# Side-chain replacements in a nanobody against a DUF3310 domain-containing protein

Target sequence: MPQPKVDMVNHPPHYSNPNKKLETIDKIEDSVQFAPDPILGGLQWQVLKYLDRIWLKGNPKQDAEKALWYLKRLIAKLD

Starting nanobody (VHH) sequence: QVQLQESGGGLVQPGGSLRLSCAASGLISGFSFMSWYRQAPGKERELVATTTSGRGSTQYADSVKGRFTISRDNAKNTVSLQMNSLKPEDTAVYYCNLVLIGDEPIDEYWGQGTQVTVSS

Backbone model:
């Protein structure tokens, strides 16, 4: 009967890893920090969030459509 | 529902300093930008400085870089603007702004403004 080693308990599956969520937030913040104003940054944030989770919540078409909605709003606020 | 209250405006001589504060009341959860804008008479409102809730990244308008410093206390939901080496061109109403990114929609809040006057 095989016994798990301590090393096998240290790294949960990467889609269930609680640090994955923090790294995703950090990556999005790193990207939006260059936005010329907070509303543009907020719209960019929503696009990135829905694309980052697109395969994780069970409705990838809906998440793509949400990202598109925010991207269209972002485009509309640019000259 | 969030409400923003600015304080710290007033009359100051050129070269002087002021510190503006903005306190947010209400529940703030999620990622946010807290910012200062200003509007001089007859001019468009312009972004002066912004900071984020996460890593506290900051950006400044070129006209205030090196003179103004934005800081944020996330525990107290307070943002401050330290304004040094003030010039007559800095005369404006200064507005606190919060952009809160929740699930949906993006929420934007404004304070009532505080007057800064730099008189020669």
């Amino acid at each position: 009967m095989p016994q798990p080693k301590v090393d096998m308990v240290n790294h949960p599956p990467h889609y269930s890893n609680p640090n994955k969520k923090l790294e995703t937030i950090d990556k999005i913040e790193d990207s939006v920090q260059f936005a010329p104003d907070p509303i543009l940054g907020g719209l960019q944030w929503q696009v990135l969030k829905y694309l980052d989770r697109i395969w994780l919540k069970g409705n990838p078409k809906q998440d793509a459509e949400k990202a598109l909605w925010y991207l269209k709003r972002l485009i509309a606020k640019l000259d | 529902q969030v409400q923003l209250q600015e304080s710290g405006g007033g009359l100051v001589q050129p070269g002087g300093s002021l510190r503006l504060s903005c306190a947010a009341s209400g529940l703030i959860s999620g990622f946010s930008f807290m910012s200062w804008y200003r509007q001089a008479p007859g001019k468009e409102r312009e972004l002066v400085a912004t900071t984020t809730s996460g890593r506290g990244s900051t950006q400044y308008a070129d006209s205030v870089k090196g003179r103004f410093t934005i800081s944020r206390d996330n525990a107290k939901n307070t943002v401050s603007l330290q304004m040094n080496s003030l010039k007559p061109e800095d005369t404006a109403v200064y507005y606190c702004n919060l952009v809160l990114i929740g699930d949906e929609p993006i929420d934007e809040y404004w304070g009532q403004g505080t007057q800064v006057t730099v008189s020669s």

## The site

The site on the DUF3310 domain-containing protein is mostly helical. It comprises an acidic patch (D26, E29, D30) beside Q33, a largely nonpolar stretch (V32, P38, I39, G41, G42, L43, W45), and a polar edge (Q46, K49, Y50, K66, Y70). Numbering is sequential along each chain and follows no antibody scheme.

All structures and outcomes here come from computation, and none has been measured. Each design applies its replacements to the running best, initially the starting nanobody, and is compared with it.

## CDR3 and CDR2 contacts

Once I101V is introduced in CDR3, the predicted interaction persists essentially unaltered. Valine, one carbon smaller than isoleucine, still rests against target G42 and W45 and also meets Q46. The extra carbon appears dispensable, and the starting nanobody remains the running best.

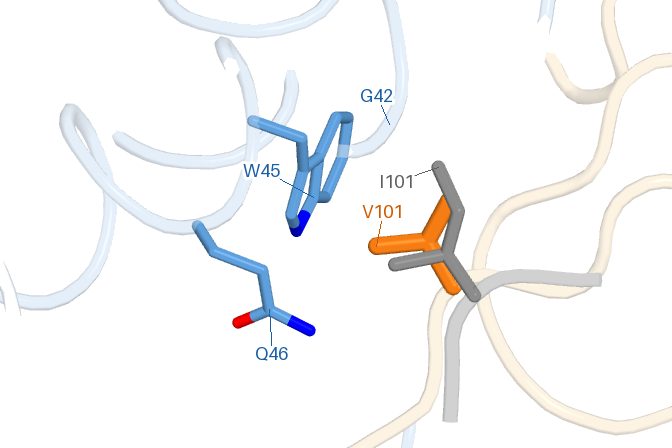
I101V beside target G42, W45 and Q46, with the old side chain in gray, the new one in orange and target residues in blue. The close-ups each come from a single predicted structure, whose polar contacts are dashed; the text follows the consensus of the predictions, so the two can differ.

If S57Y + I101V + E104D were made, binding would probably be greatly improved. In CDR2, serine 57 engages only target Q33, whereas tyrosine lies across E29, D30 and Q33 and hydrogen bonds to D30. The binder's G54 backbone gains a bond to target E29. In CDR3, the shorter aspartate keeps the hydrogen bond to target Y50 and adds one to Y70. Since I101V alone is neutral, the gain plausibly comes from position 57, 104 or both. This design becomes the running best.

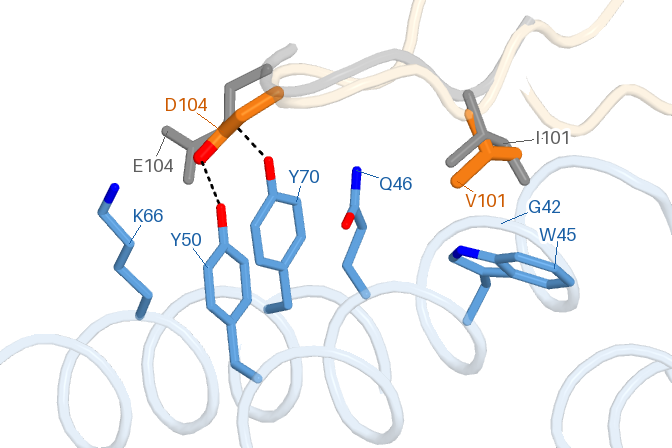
E104D and I101V with target G42, W45, Q46, Y50, K66 and Y70.

With T52V + R55T + E108I, the nanobody is predicted to become a much weaker binder. In CDR2, valine lacks the hydroxyl that bonds threonine 52 to target E29, and threonine 55 cannot replace arginine's salt bridges to target D26 and D30. Both new residues meet target Q33 instead. In CDR3, isoleucine 108 touches target I39 as glutamate does. Withdrawal from the acidic patch is a likely cause, and the set is not kept.

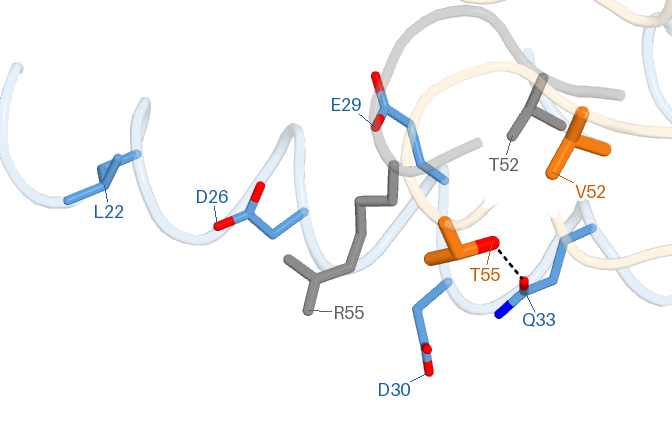
R55T and T52V with target L22, D26, E29, D30 and Q33.

## CDR1 and the polar edge

Once F31I + S53Y + D104K is introduced, the modelled interaction weakens. The CDR1 phenylalanine spans target E29, V32 and W45, but isoleucine reaches only W45. Position 53 in CDR2 hardly meets the target with either side chain. Lysine 104 gives up the hydrogen bonds to target Y50 and Y70, bonding to Q46 through backbone instead. Either loss could matter, and the running best stands.

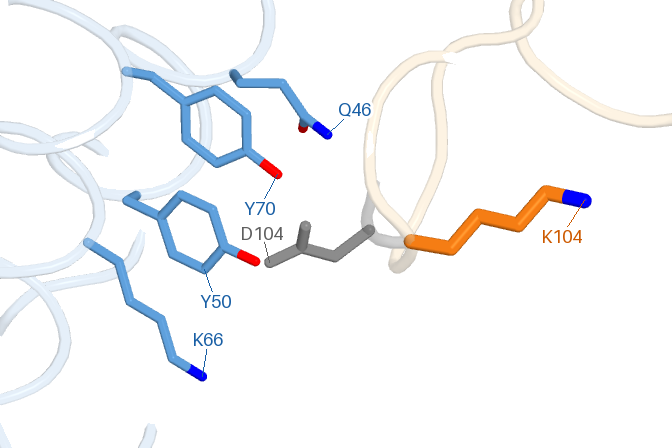
D104K with target Q46, Y50, K66 and Y70.

If F33L were made in CDR1, binding would probably be compromised. Phenylalanine covers target V32, P38 and G41, while leucine retains only P38. Glycine leaves the helix surface exposed, and a flat ring probably covers it better than a branched chain. The binder keeps F33.

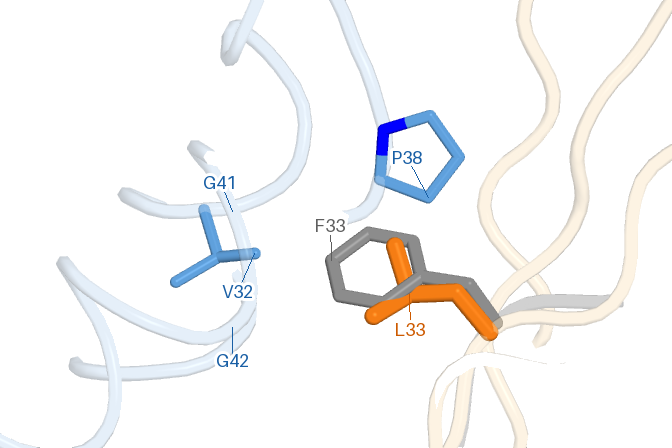
F33L with target V32, P38, G41 and G42.

## CDR2 and the acidic patch

G54S + Y57F + V101L is expected to yield a much weaker binder. Serine 54 still bonds to target E29, but phenylalanine 57, lacking a hydroxyl, loses target D30 and E29 and keeps only Q33. The binder's T52 and R55 also lose hydrogen bonds to target E29. Leucine 101 touches target G42 and W45 but not Q46. Disruption of CDR2 is a plausible explanation, though no replacement is isolated here, and none is retained.

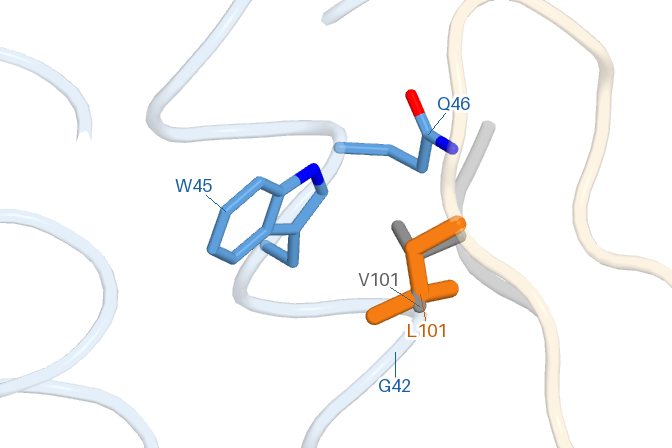
V101L with target G42, W45 and Q46, the old binder laid onto the new pose.

Once R55K is introduced, the predicted interaction strengthens. Lysine preserves the salt bridge to target D30 and the backbone bond to E29, and it lies against D26 without forming arginine's salt bridge there. A positive charge suits this patch, but the contacts do not explain the preference for lysine. R55K joins the running best.

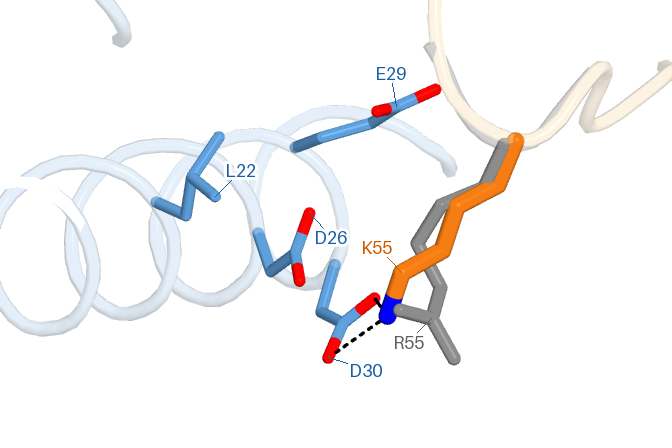
R55K with target L22, D26, E29 and D30.

## The CDR3 backbone

If P105G were made, binding would probably be improved. Proline only grazes target Q46 and Y70, whereas the glycine backbone hydrogen bonds to both. The binder's D104 also gains a salt bridge to target K66, although a few nonpolar contacts lapse. Glycine restores a backbone NH and frees the loop, which may let it settle against the polar edge. P105G is carried forward.

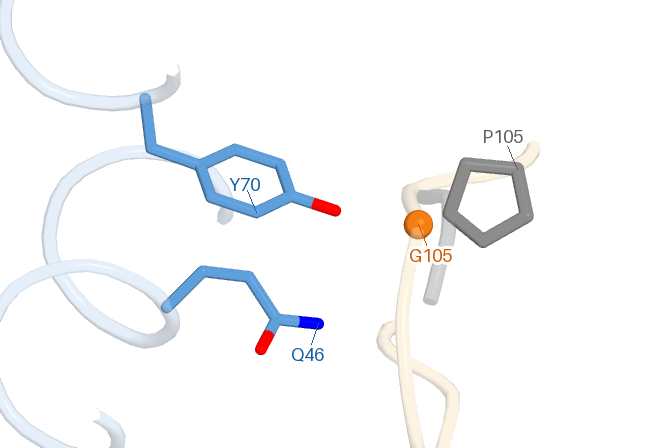
P105G with target Q46 and Y70.

## CDR2 and its neighbours

With Y57S, the nanobody is predicted to become a weaker binder. Serine returns to contacting target Q33 alone, and the binder's T52 and G54 lose their hydrogen bonds to target E29. This reversal isolates the tyrosine and suggests that it supports the surrounding loop as well as making its own contacts. Y57 stays.

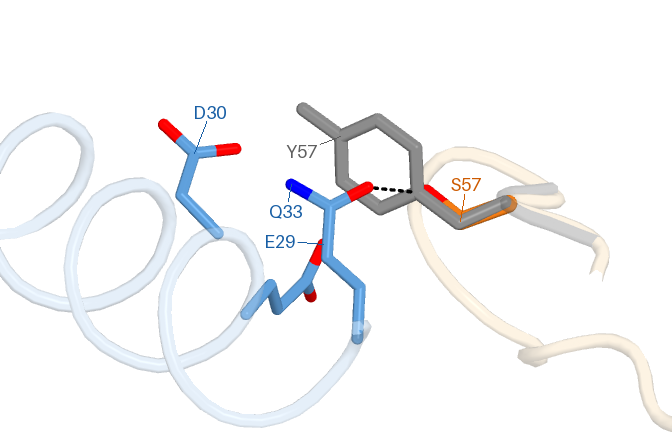
Y57S with target E29, D30 and Q33.

Once F33M + K55R + D104Y is introduced, the computed interaction weakens sharply. Methionine 33 holds target P38 and G41 but loses V32. Arginine 55 regains the salt bridge to target D26, although it is already the less favored residue in isolation. Tyrosine 104 forfeits the bonds to target Y50, Y70 and K66 and scarcely reaches Y70. All three may contribute, and the running best is unchanged.

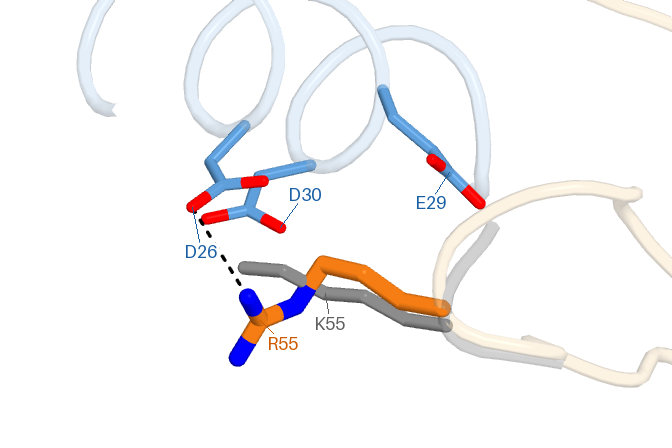
K55R with target D26, E29 and D30.

If T50F + T52K + K55H were made in CDR2, binding would probably be severely compromised. Phenylalanine 50 reaches target P36, D37 and P38, where threonine makes little contact. However, lysine 52 trades the bond to target E29 for contact with Q33, and histidine 55, shorter than lysine and mostly uncharged, makes no stable contact. The added nonpolar surface apparently cannot offset a loosened hold on the acidic patch, and the set is dropped.

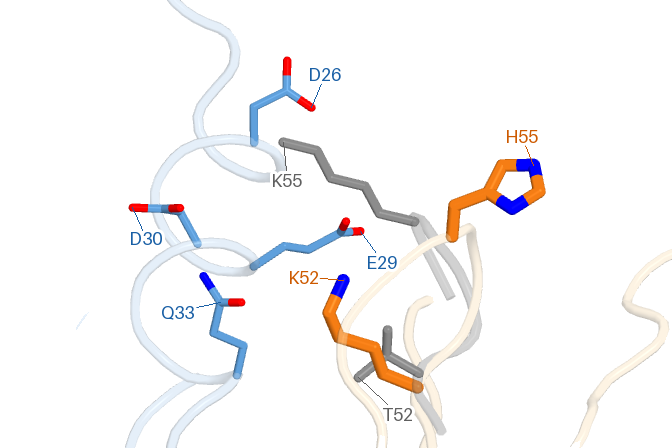
K55H and T52K with target D26, E29, D30 and Q33.

## Along CDR3

With E108Q, the nanobody is expected to be neither a tighter nor a weaker binder. Both side chains rest against target I39, a nonpolar contact that should not need a charge. The running best keeps E108.

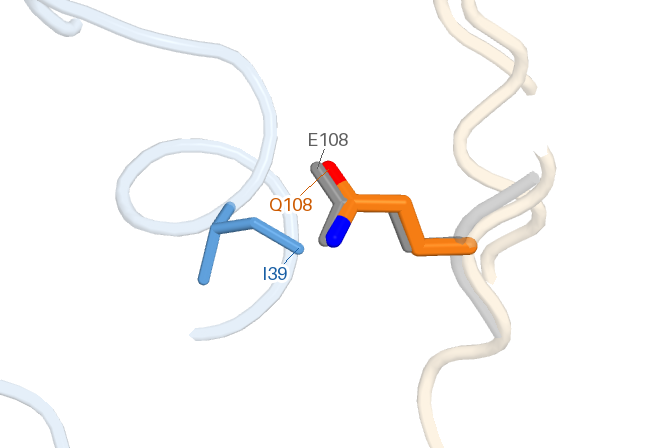
E108Q with target I39.

Once D103E is introduced, the modelled interaction remains about the same. Either residue makes a backbone hydrogen bond to target K49, which may explain why a longer side chain matters little. D103E is not adopted.

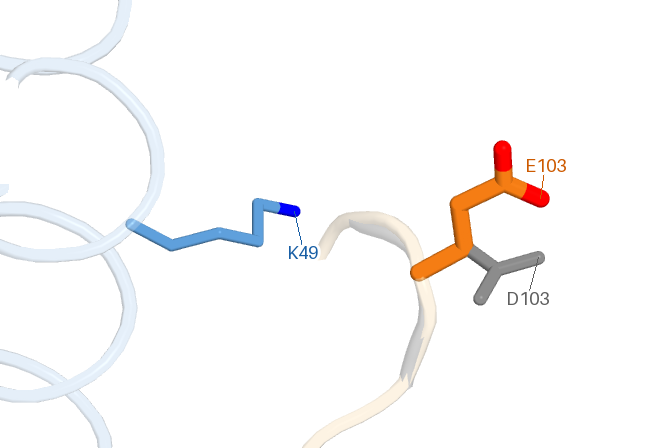
D103E with target K49.

If S35P + V99Y + G102P were made, binding would probably be greatly compromised. Proline 35 in CDR1 sits closer to target P38 than serine does, tyrosine 99 meets target P38 and I39 as valine does, and proline 102 keeps the backbone bond to target Q46. Elsewhere, binder Y37 gains a bond to target D37, while binder D104 loses target K66 and binder E108 loses target I39. These shifts do not clearly explain so large a decline, though proline strain or tyrosine crowding is possible. The running best stands.

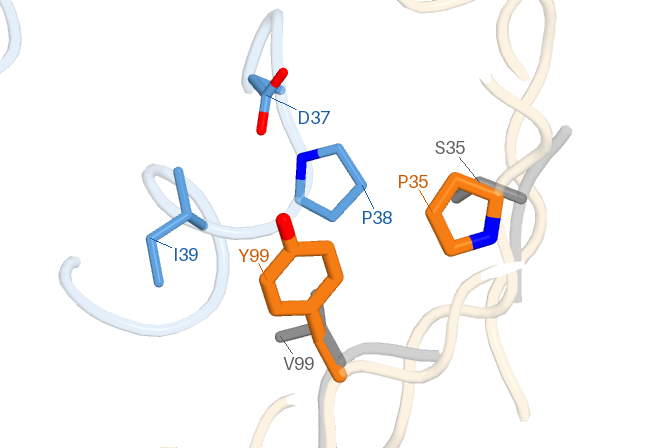
V99Y and S35P with target D37, P38 and I39.

## Side-chain size in CDR2 and CDR3

With Y57G, the nanobody is predicted to become a much weaker binder. Glycine loses target E29 and D30 and only brushes Q33, and the binder's T52 and G54 again release target E29. The decline exceeds that with serine, consistent with losing even the Q33 contact and perhaps loosening the loop. Y57 is retained.

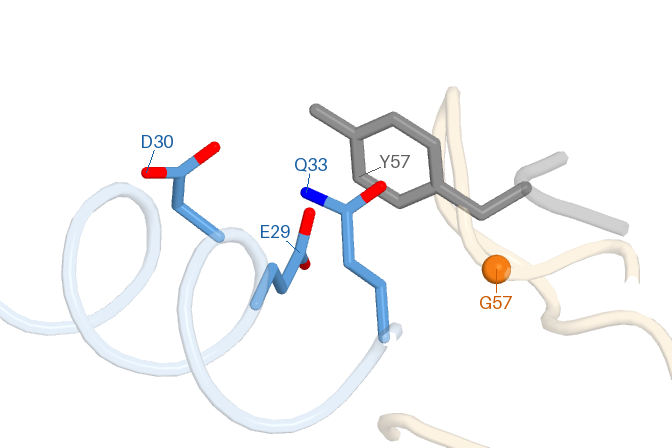
Y57G with target E29, D30 and Q33.

Once V101F is introduced, the predicted interaction weakens. Valine touches target W45 and Q46, whereas phenylalanine touches G42 and W45. In CDR2, the binder's G54 also loses its bond to target E29. The ring may be too bulky here and shift the nanobody, so V101 stays.

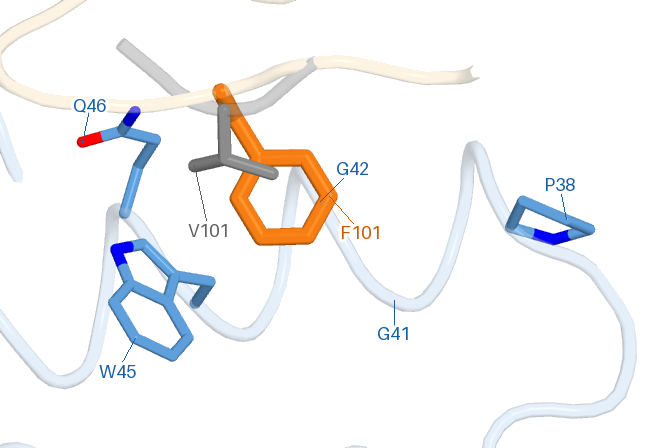
V101F with target P38, G41, G42, W45 and Q46.

If V101L were made, binding would probably be little affected. Leucine also exchanges target Q46 for G42, and the binder's G102 loses its backbone bond to target Q46. That exchange is therefore unlikely to explain the phenylalanine result, leaving bulk as the likelier cause. The result also points toward CDR2 for the decline with G54S + Y57F + V101L, although the background differs. The running best keeps valine.

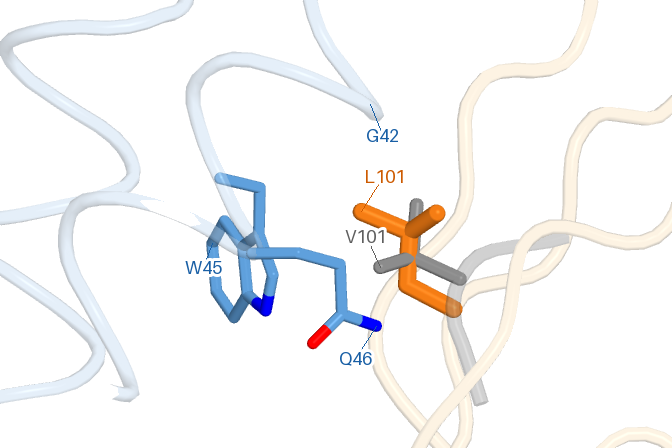
V101L with target G42, W45 and Q46.

## The assembled interface

The best design overall carries R55K + S57Y + I101V + E104D + P105G. Its modelled interface is confident, and its predicted binding is far better than that of the starting nanobody.

Final sequence: QVQLQESGGGLVQPGGSLRLSCAASGLISGFSFMSWYRQAPGKERELVATTTSGKGYTQYADSVKGRFTISRDNAKNTVSLQMNSLKPEDTAVYYCNLVLVGDDGIDEYWGQGTQVTVSS

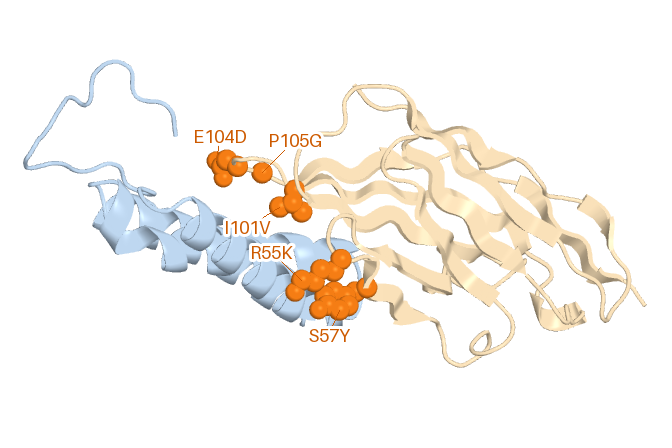
The whole final complex, with the target in pale blue, the binder in pale orange and side chains that differ from the start as orange spheres.

## What the target asks of a binder

At the target's acidic patch, the predictions favor tyrosine at binder position 57 and lysine, ahead of arginine, at 55, with T52 and G54 hydrogen bonding to target E29. Over the nonpolar stretch, they favor phenylalanine at binder position 33 and a valine, isoleucine or leucine at 101. At the polar edge, they favor glycine at binder position 105, which lets the backbone approach the target. A short acidic residue at 104 and phenylalanine at 31 also appear suitable, though both are changed only in combinations.

Binder Q59, V99 and I106 add contacts whose individual value is untested, while positions 103 and 108 tolerate conservative replacements. The predictions disfavor a small residue at 57, leucine at 33, phenylalanine at 101, proline at 105, and combinations that pull CDR2 away from target E29 and D30.